Single replacements in an antibody Fv against mandibular organ-inhibiting hormone

The target is mandibular organ-inhibiting hormone from Libinia emarginata: QIFDPSCKGLYDRGLFSDLEHVCKDCYNLYRNPQVTSACRVNCYSNRVFRQCMEDLLLMEDFDKYARAIQTV

The starting Fv, with heavy chain (HC) and light chain (LC) each numbered sequentially, is: VH: QVQLVQSGAEVKKPGASVKVSCKASGYTLTSRIIHWVRQAPGQGLEWMGYISLSFDYISYHQNFKDRVTMTRDTSISTAYMELSRLRSDDTAVYYCARYPTPNPDNVGLGIWGQGTTVTVSS VL: DIVMSQSPSSLSASVGDRVTITCKSSQSLYDDYYDKNQLAWYQQKPGKSPKLLIYWADKLESGVPDRFSGSGSGTDFTLTISSLQPEDFATYYCQQDYDLWTFGQGTKLEIK

This is the structural model for those sequences.
Amino acid sequence: QIFDPSCKGLYDRGLFSDLEHVCKDCYNLYRNPQVTSACRVNCYSNRVFRQCMEDLLLMEDFDKYARAIQTV
Amino acid sequence: QVQLVQSGAEVKKPGASVKVSCKASGYTLTSRIIHWVRQAPGQGLEWMGYISLSFDYISYHQNFKDRVTMTRDTSISTAYMELSRLRSDDTAVYYCARYPTPNPDNVGLGIWGQGTTVTVSS
Amino acid sequence: DIVMSQSPSSLSASVGDRVTITCKSSQSLYDDYYDKNQLAWYQQKPGKSPKLLIYWADKLESGVPDRFSGSGSGTDFTLTISSLQPEDFATYYCQQDYDLWTFGQGTKLEIK
């Protein structure tokens, strides 16, 4: 699927791309498909996504991703 | 600058266990993944597994999964590798290593500990 | 596991020589998301930890002299030292991180 069915907000290709990049980059760190699928759960609004942001040193951009999650 | 400092050399008998530590000194870990790699005398590098400091996930290479346990103590920035039921062919230098950044554009083990020599002899 | 095969196992060369070392993987290492090959090269001197030279097959790690270069794609990769220096006598390893992490068996580069 292009996006998680639990996403009930605005469909925005740019925002989904931003969120999807986080999960794909997290996969590259761990090379573990279970990490990638967990990263997407609940339209990226989950603990694994936040942990991926920490591992990728993206916490300086936290507000950007938090707003994207709330929008989609 | 991040460095990985490992515990000192160990001499063990067959059947024993060894626990090697790997501590980040000077800075908080930038990559949350610590890899363990060993090298028998005169031999190549052998990946053993990794432990994530951020997730519940650990990956062990199939050759070690029955005997290796990797743990961590994030309060002192330290990872541990324990190998049980030691055999003489477990004699090796054991390294911890990590990516220098979590950025996928720099995917390579750029930071290595100094190595811990483990000798298993009767 | 993805098997990494290096060639040659050892070679002798003189300072100033151009040296090539090859690495073959049992599966393609190309990642279409990043448009890169998941292949790294390491240098190891006796009694020392490995040192990262090249990542993503052709990217030079910071602080590594530019006489080192990497090339190749898919399953076939090459490390080249354009003009061998005395400090380059070492063992060289390729390594994939496409599916788990595996190393080649190493190539020992000795002074002639």

All structures and binding effects described here are computed predictions, not experimental measurements.

1. LC Q38->E replaces a CDR-L1 glutamine that only grazes target N28 and R31. The mutant scores about level with the starting design, which remains the running best. The glutamate forms a salt bridge with target R31, and HC N103 gains contacts with target D25 and L29, but HC F55 leaves target Y30 and HC P102 leaves target D55. These gains and losses may cancel.

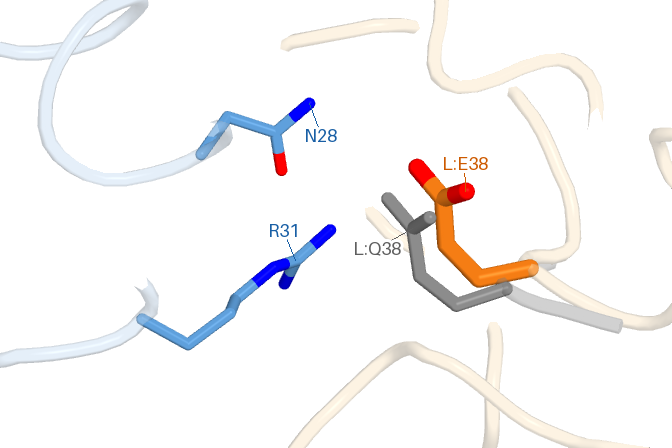
LC Q38->E, with the old side chain in gray, the new one in orange, and target N28 and R31 in blue. Here and below, any dashes link polar atoms that lie close in one sampled model; a bond that most other predictions lack is treated as absent in the text.

2. HC Y50->V changes a CDR-H2 tyrosine that lies against target Y30 and hydrogen-bonds to its backbone. The modelled interface deteriorates, and the tyrosine stays. No reliable pose emerges for the mutant, but valine lacks both the hydroxyl and the reach of tyrosine, so it probably cannot preserve these contacts.

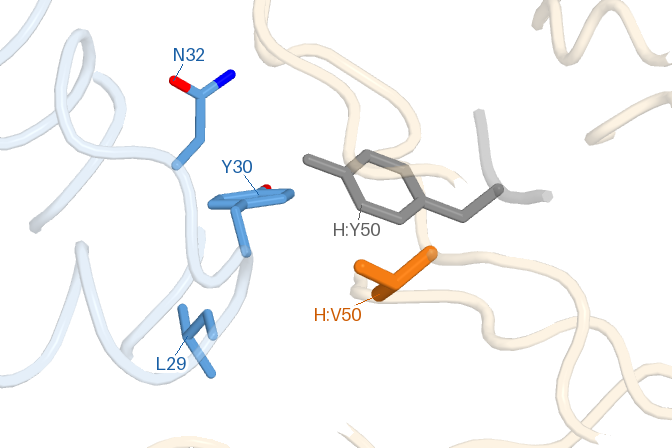
HC Y50->V, shown with target L29, Y30 and N32.

3. HC P104->R alters a CDR-H3 proline in contact with target D25, N28 and L56. Predicted binding is essentially unchanged, and the replacement is not kept. The arginine cannot be placed with confidence, leaving it unclear why so different a side chain is tolerated.

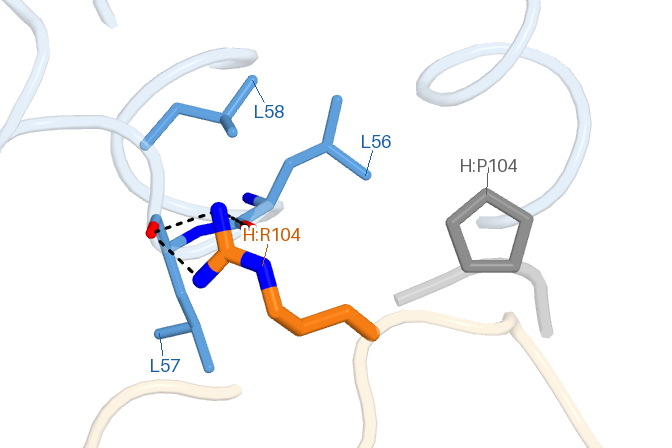
HC P104->R with target L56, L57 and L58, the old binder superimposed on the new pose.

4. HC S52->P replaces a CDR-H2 serine that touches target Y30 and hydrogen-bonds to it. The mutant scores on a par with the running best and is set aside. Its pose is uncertain, but since proline has no hydroxyl, the result suggests that the serine's hydrogen bond is dispensable.

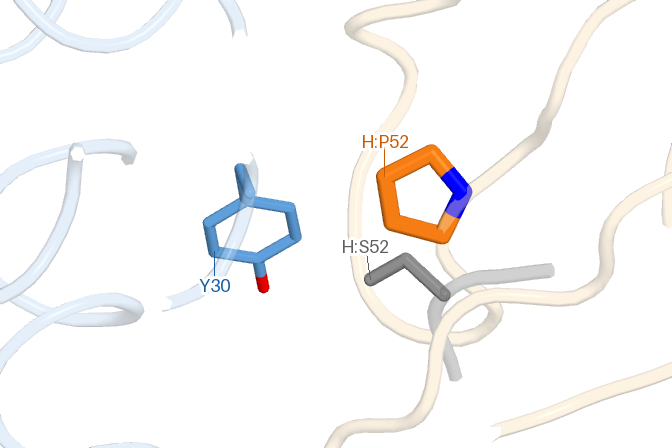
HC S52->P, shown with target Y30.

5. HC S52->M exchanges the same serine, hydrogen-bonded to target Y30, for a long, flexible side chain. This mutant is expected to be a weaker binder than the running best and is dropped. Its contacts cannot be assigned reliably. Because proline is tolerated here, the bulk of methionine is a likelier cause than the missing hydroxyl.

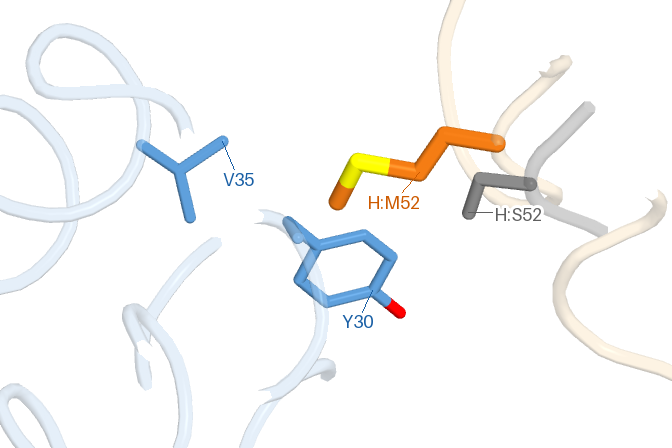
HC S52->M, shown with target Y30 and V35.

6. HC V107->H changes a CDR-H3 valine that makes only marginal contact with target N28. The mutant scores below the running best, which is still the starting design. There is no dependable pose to explain this, though a larger, polar ring may fit poorly where the compact valine sits.

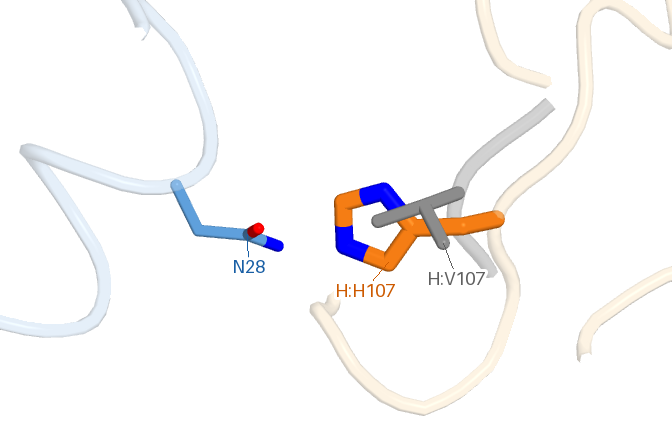
HC V107->H, shown with target N28.

7. HC Y57->F removes the hydroxyl from a CDR-H2 tyrosine that rests on target V35. The modelled interface improves, and this mutant becomes the running best. The phenylalanine keeps target V35 and also reaches target Y30 and V48, while HC S54 gains contact with target Q51. With no hydroxyl to desolvate, the ring probably settles more readily into this largely nonpolar helical patch.

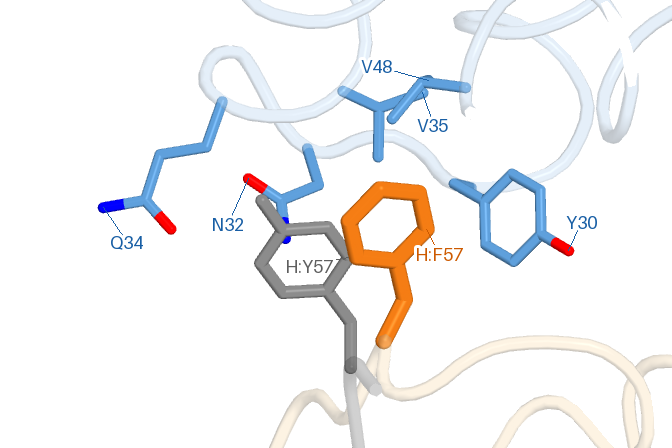
HC Y57->F, shown with target Y30, N32, Q34, V35 and V48.

8. LC D97->N neutralizes a CDR-L3 aspartate whose backbone hydrogen-bonds to target R31. The mutant scores far above the running best and takes its place, carrying HC Y57->F with it. The asparagine makes the same backbone bond, so the contact changes lie elsewhere. HC Y99 now lies against target L29 and bonds to its backbone, LC D31 regains the salt bridge to target R31 seen in the starting design, and HC P102 loses target D55. Removing the charge may let the neighbouring loops settle better around target L29 and R31, although the residue's own contact does not explain so large an effect.

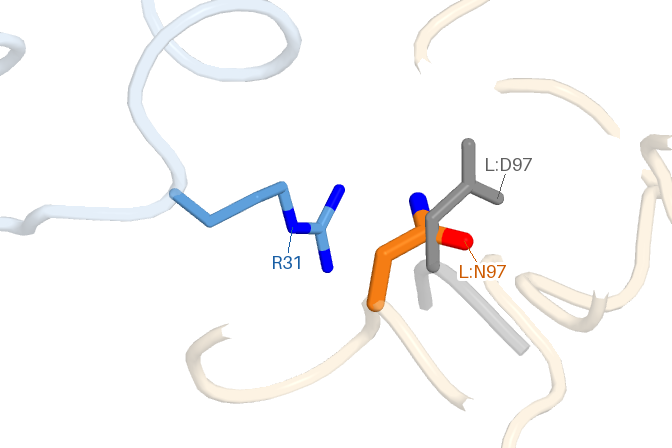
LC D97->N, shown with target R31.

9. LC L100->Y replaces a CDR-L3 leucine that just brushes target R31. The modelled interface is neither better nor worse, so leucine is retained. The tyrosine skims target Y30, R31, N32 and P33, perhaps too lightly to matter. Added contacts from HC R32, S54 and F57 to target D55, Q51 and Q34, respectively, bring no net benefit.

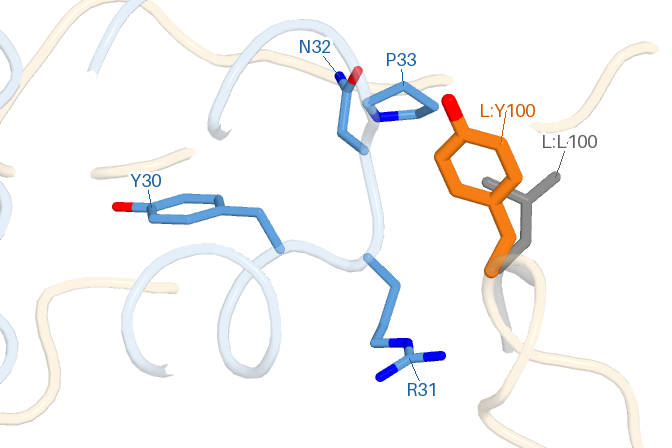
LC L100->Y, shown with target Y30, R31, N32 and P33.

10. LC Y33->N puts a small amide in place of a CDR-L1 ring that leans on target H21 and K24. Expected binding stays about the same, as does the running best. The asparagine loses target H21 but still touches target K24 and adds a backbone hydrogen bond to it. LC Y34 also picks up target K24, and HC P104 meets target L29, which together may compensate for the missing ring.

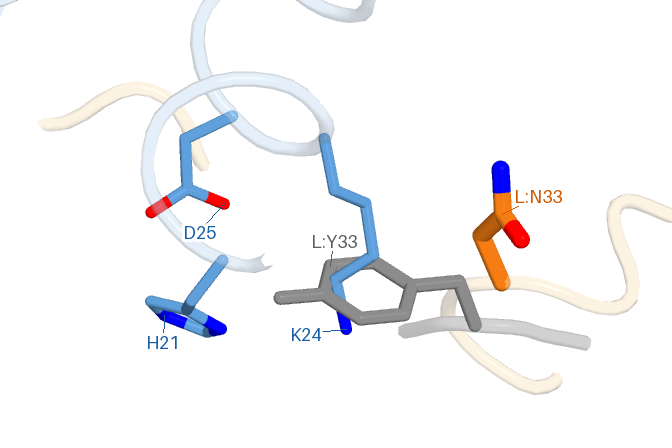
LC Y33->N, shown with target H21, K24 and D25.

11. HC S54->H changes a CDR-H2 serine that hydrogen-bonds to target D55. The mutant scores much like the running best and is not carried forward. The histidine touches target Q51 and hydrogen-bonds to target E54, while HC R32 contacts target E54 and forms a salt bridge with target D55. These gains are plausibly offset as HC S52 loses its bond to target Y30 and HC F55 withdraws from target Y30 and Q51.

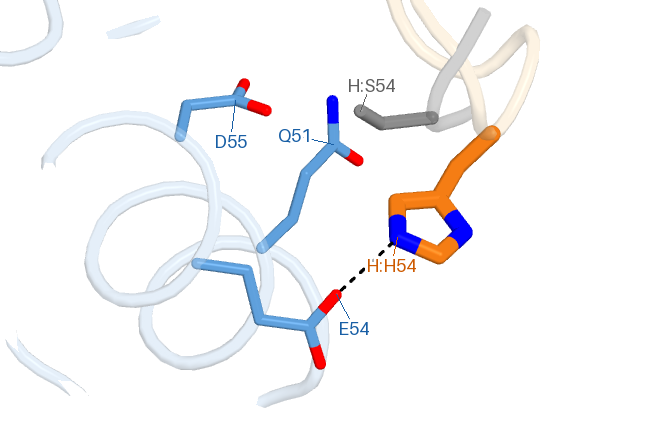
HC S54->H, shown with target Q51, E54 and D55.

12. HC S54->K swaps that serine, bonded to target D55, for a long, positively charged side chain. The mutant is expected to be a slightly stronger binder and becomes the running best. The lysine forms a salt bridge with target E54, and HC F55 gains contact with target E54 and D55, while HC S52 and F55 both lose target Y30. A positive charge probably suits this acidic stretch of helix, with the lost contacts limiting the gain.

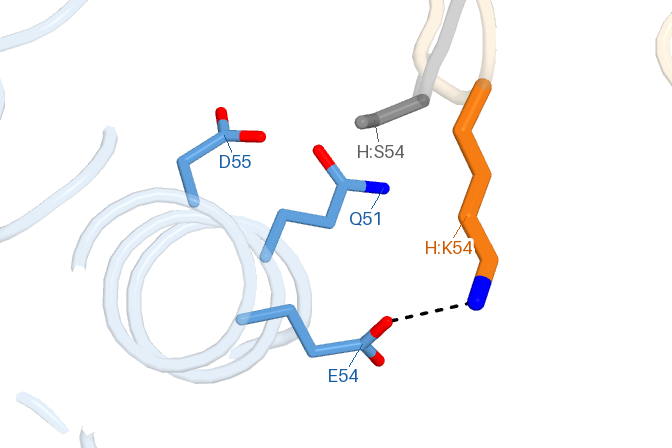
HC S54->K, shown with target Q51, E54 and D55.

13. HC D56->T replaces a CDR-H2 aspartate that forms a salt bridge with target R47 in the running best. Predicted binding hardly moves, and the aspartate is kept. The threonine has no stable contact with the target, and HC F55 loses target E54. However, HC S52 recovers its packing and hydrogen bond with target Y30, and the backbone of HC K54 bonds to target Q51, which may make up for the salt bridge.

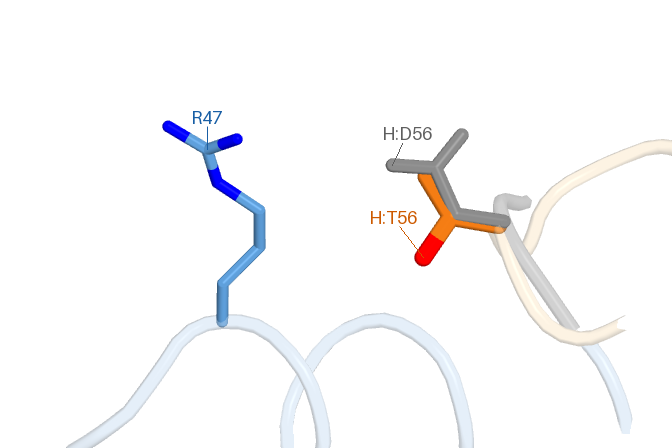
HC D56->T, shown with target R47.

14. LC Q38->Y changes the CDR-L1 glutamine, which by now hydrogen-bonds to target N28 and lies against target R31. The modelled interface deteriorates relative to the running best, and the replacement is discarded. The tyrosine touches and hydrogen-bonds to both residues, and HC S31, R32 and S52 gain contacts with target E54, L57 and Y30, respectively. Yet HC P104 loses target L56, and HC V107 loses target N28 and L29. The large ring may displace CDR-H3, a cost that the glutamine-sized glutamate of mutant 1 would avoid.

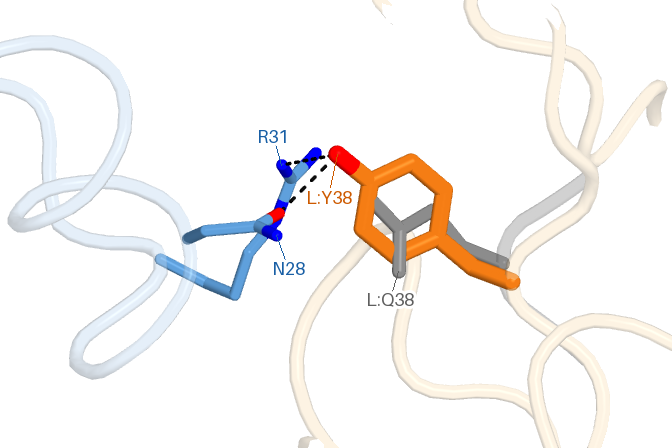
LC Q38->Y, shown with target N28 and R31.

The best design overall is mutant 12, which combines HC Y57->F / HC S54->K / LC D97->N. It scores far above the starting design, and its interface is predicted with moderate confidence. Its sequence is: VH: QVQLVQSGAEVKKPGASVKVSCKASGYTLTSRIIHWVRQAPGQGLEWMGYISLKFDFISYHQNFKDRVTMTRDTSISTAYMELSRLRSDDTAVYYCARYPTPNPDNVGLGIWGQGTTVTVSS VL: DIVMSQSPSSLSASVGDRVTITCKSSQSLYDDYYDKNQLAWYQQKPGKSPKLLIYWADKLESGVPDRFSGSGSGTDFTLTISSLQPEDFATYYCQQNYDLWTFGQGTKLEIK

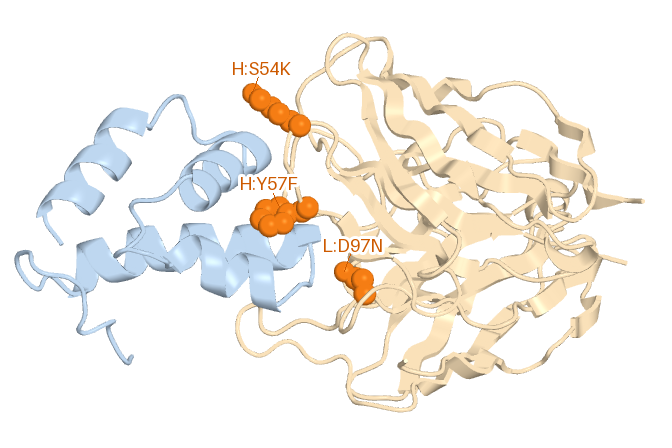
The final complex, with the target in pale blue, the binder in pale orange and the side chains that differ from the start as orange spheres.

The predictions favor a binder that surrounds target N28 to R31. HC I33, Y50, Y99 and V107 and LC D31, Y34, Q38, N97, Y98 and W101 all contact this segment, although many of these positions are untested. The largest modelled gain comes from a neutral amide instead of an acid at LC 97, even though its partner, target R31, is positively charged. In CDR-H2, the predictions favor phenylalanine at HC 57 against target Y30, V35 and V48, tyrosine at HC 50 to reach the backbone of target Y30, and, more weakly, lysine at HC 54 opposite target E54.

They also favor keeping side chains modest in size at HC 52, HC 107 and LC 38, avoiding methionine, histidine and tyrosine there, respectively, and they disfavor shrinking HC 50 to valine. HC 56, HC 104, LC 33 and LC 100 each tolerate the one replacement tried, without benefit. An added salt bridge or hydrogen bond does not by itself ensure stronger predicted binding to this target, and has to be weighed against the contacts lost in neighbouring loops.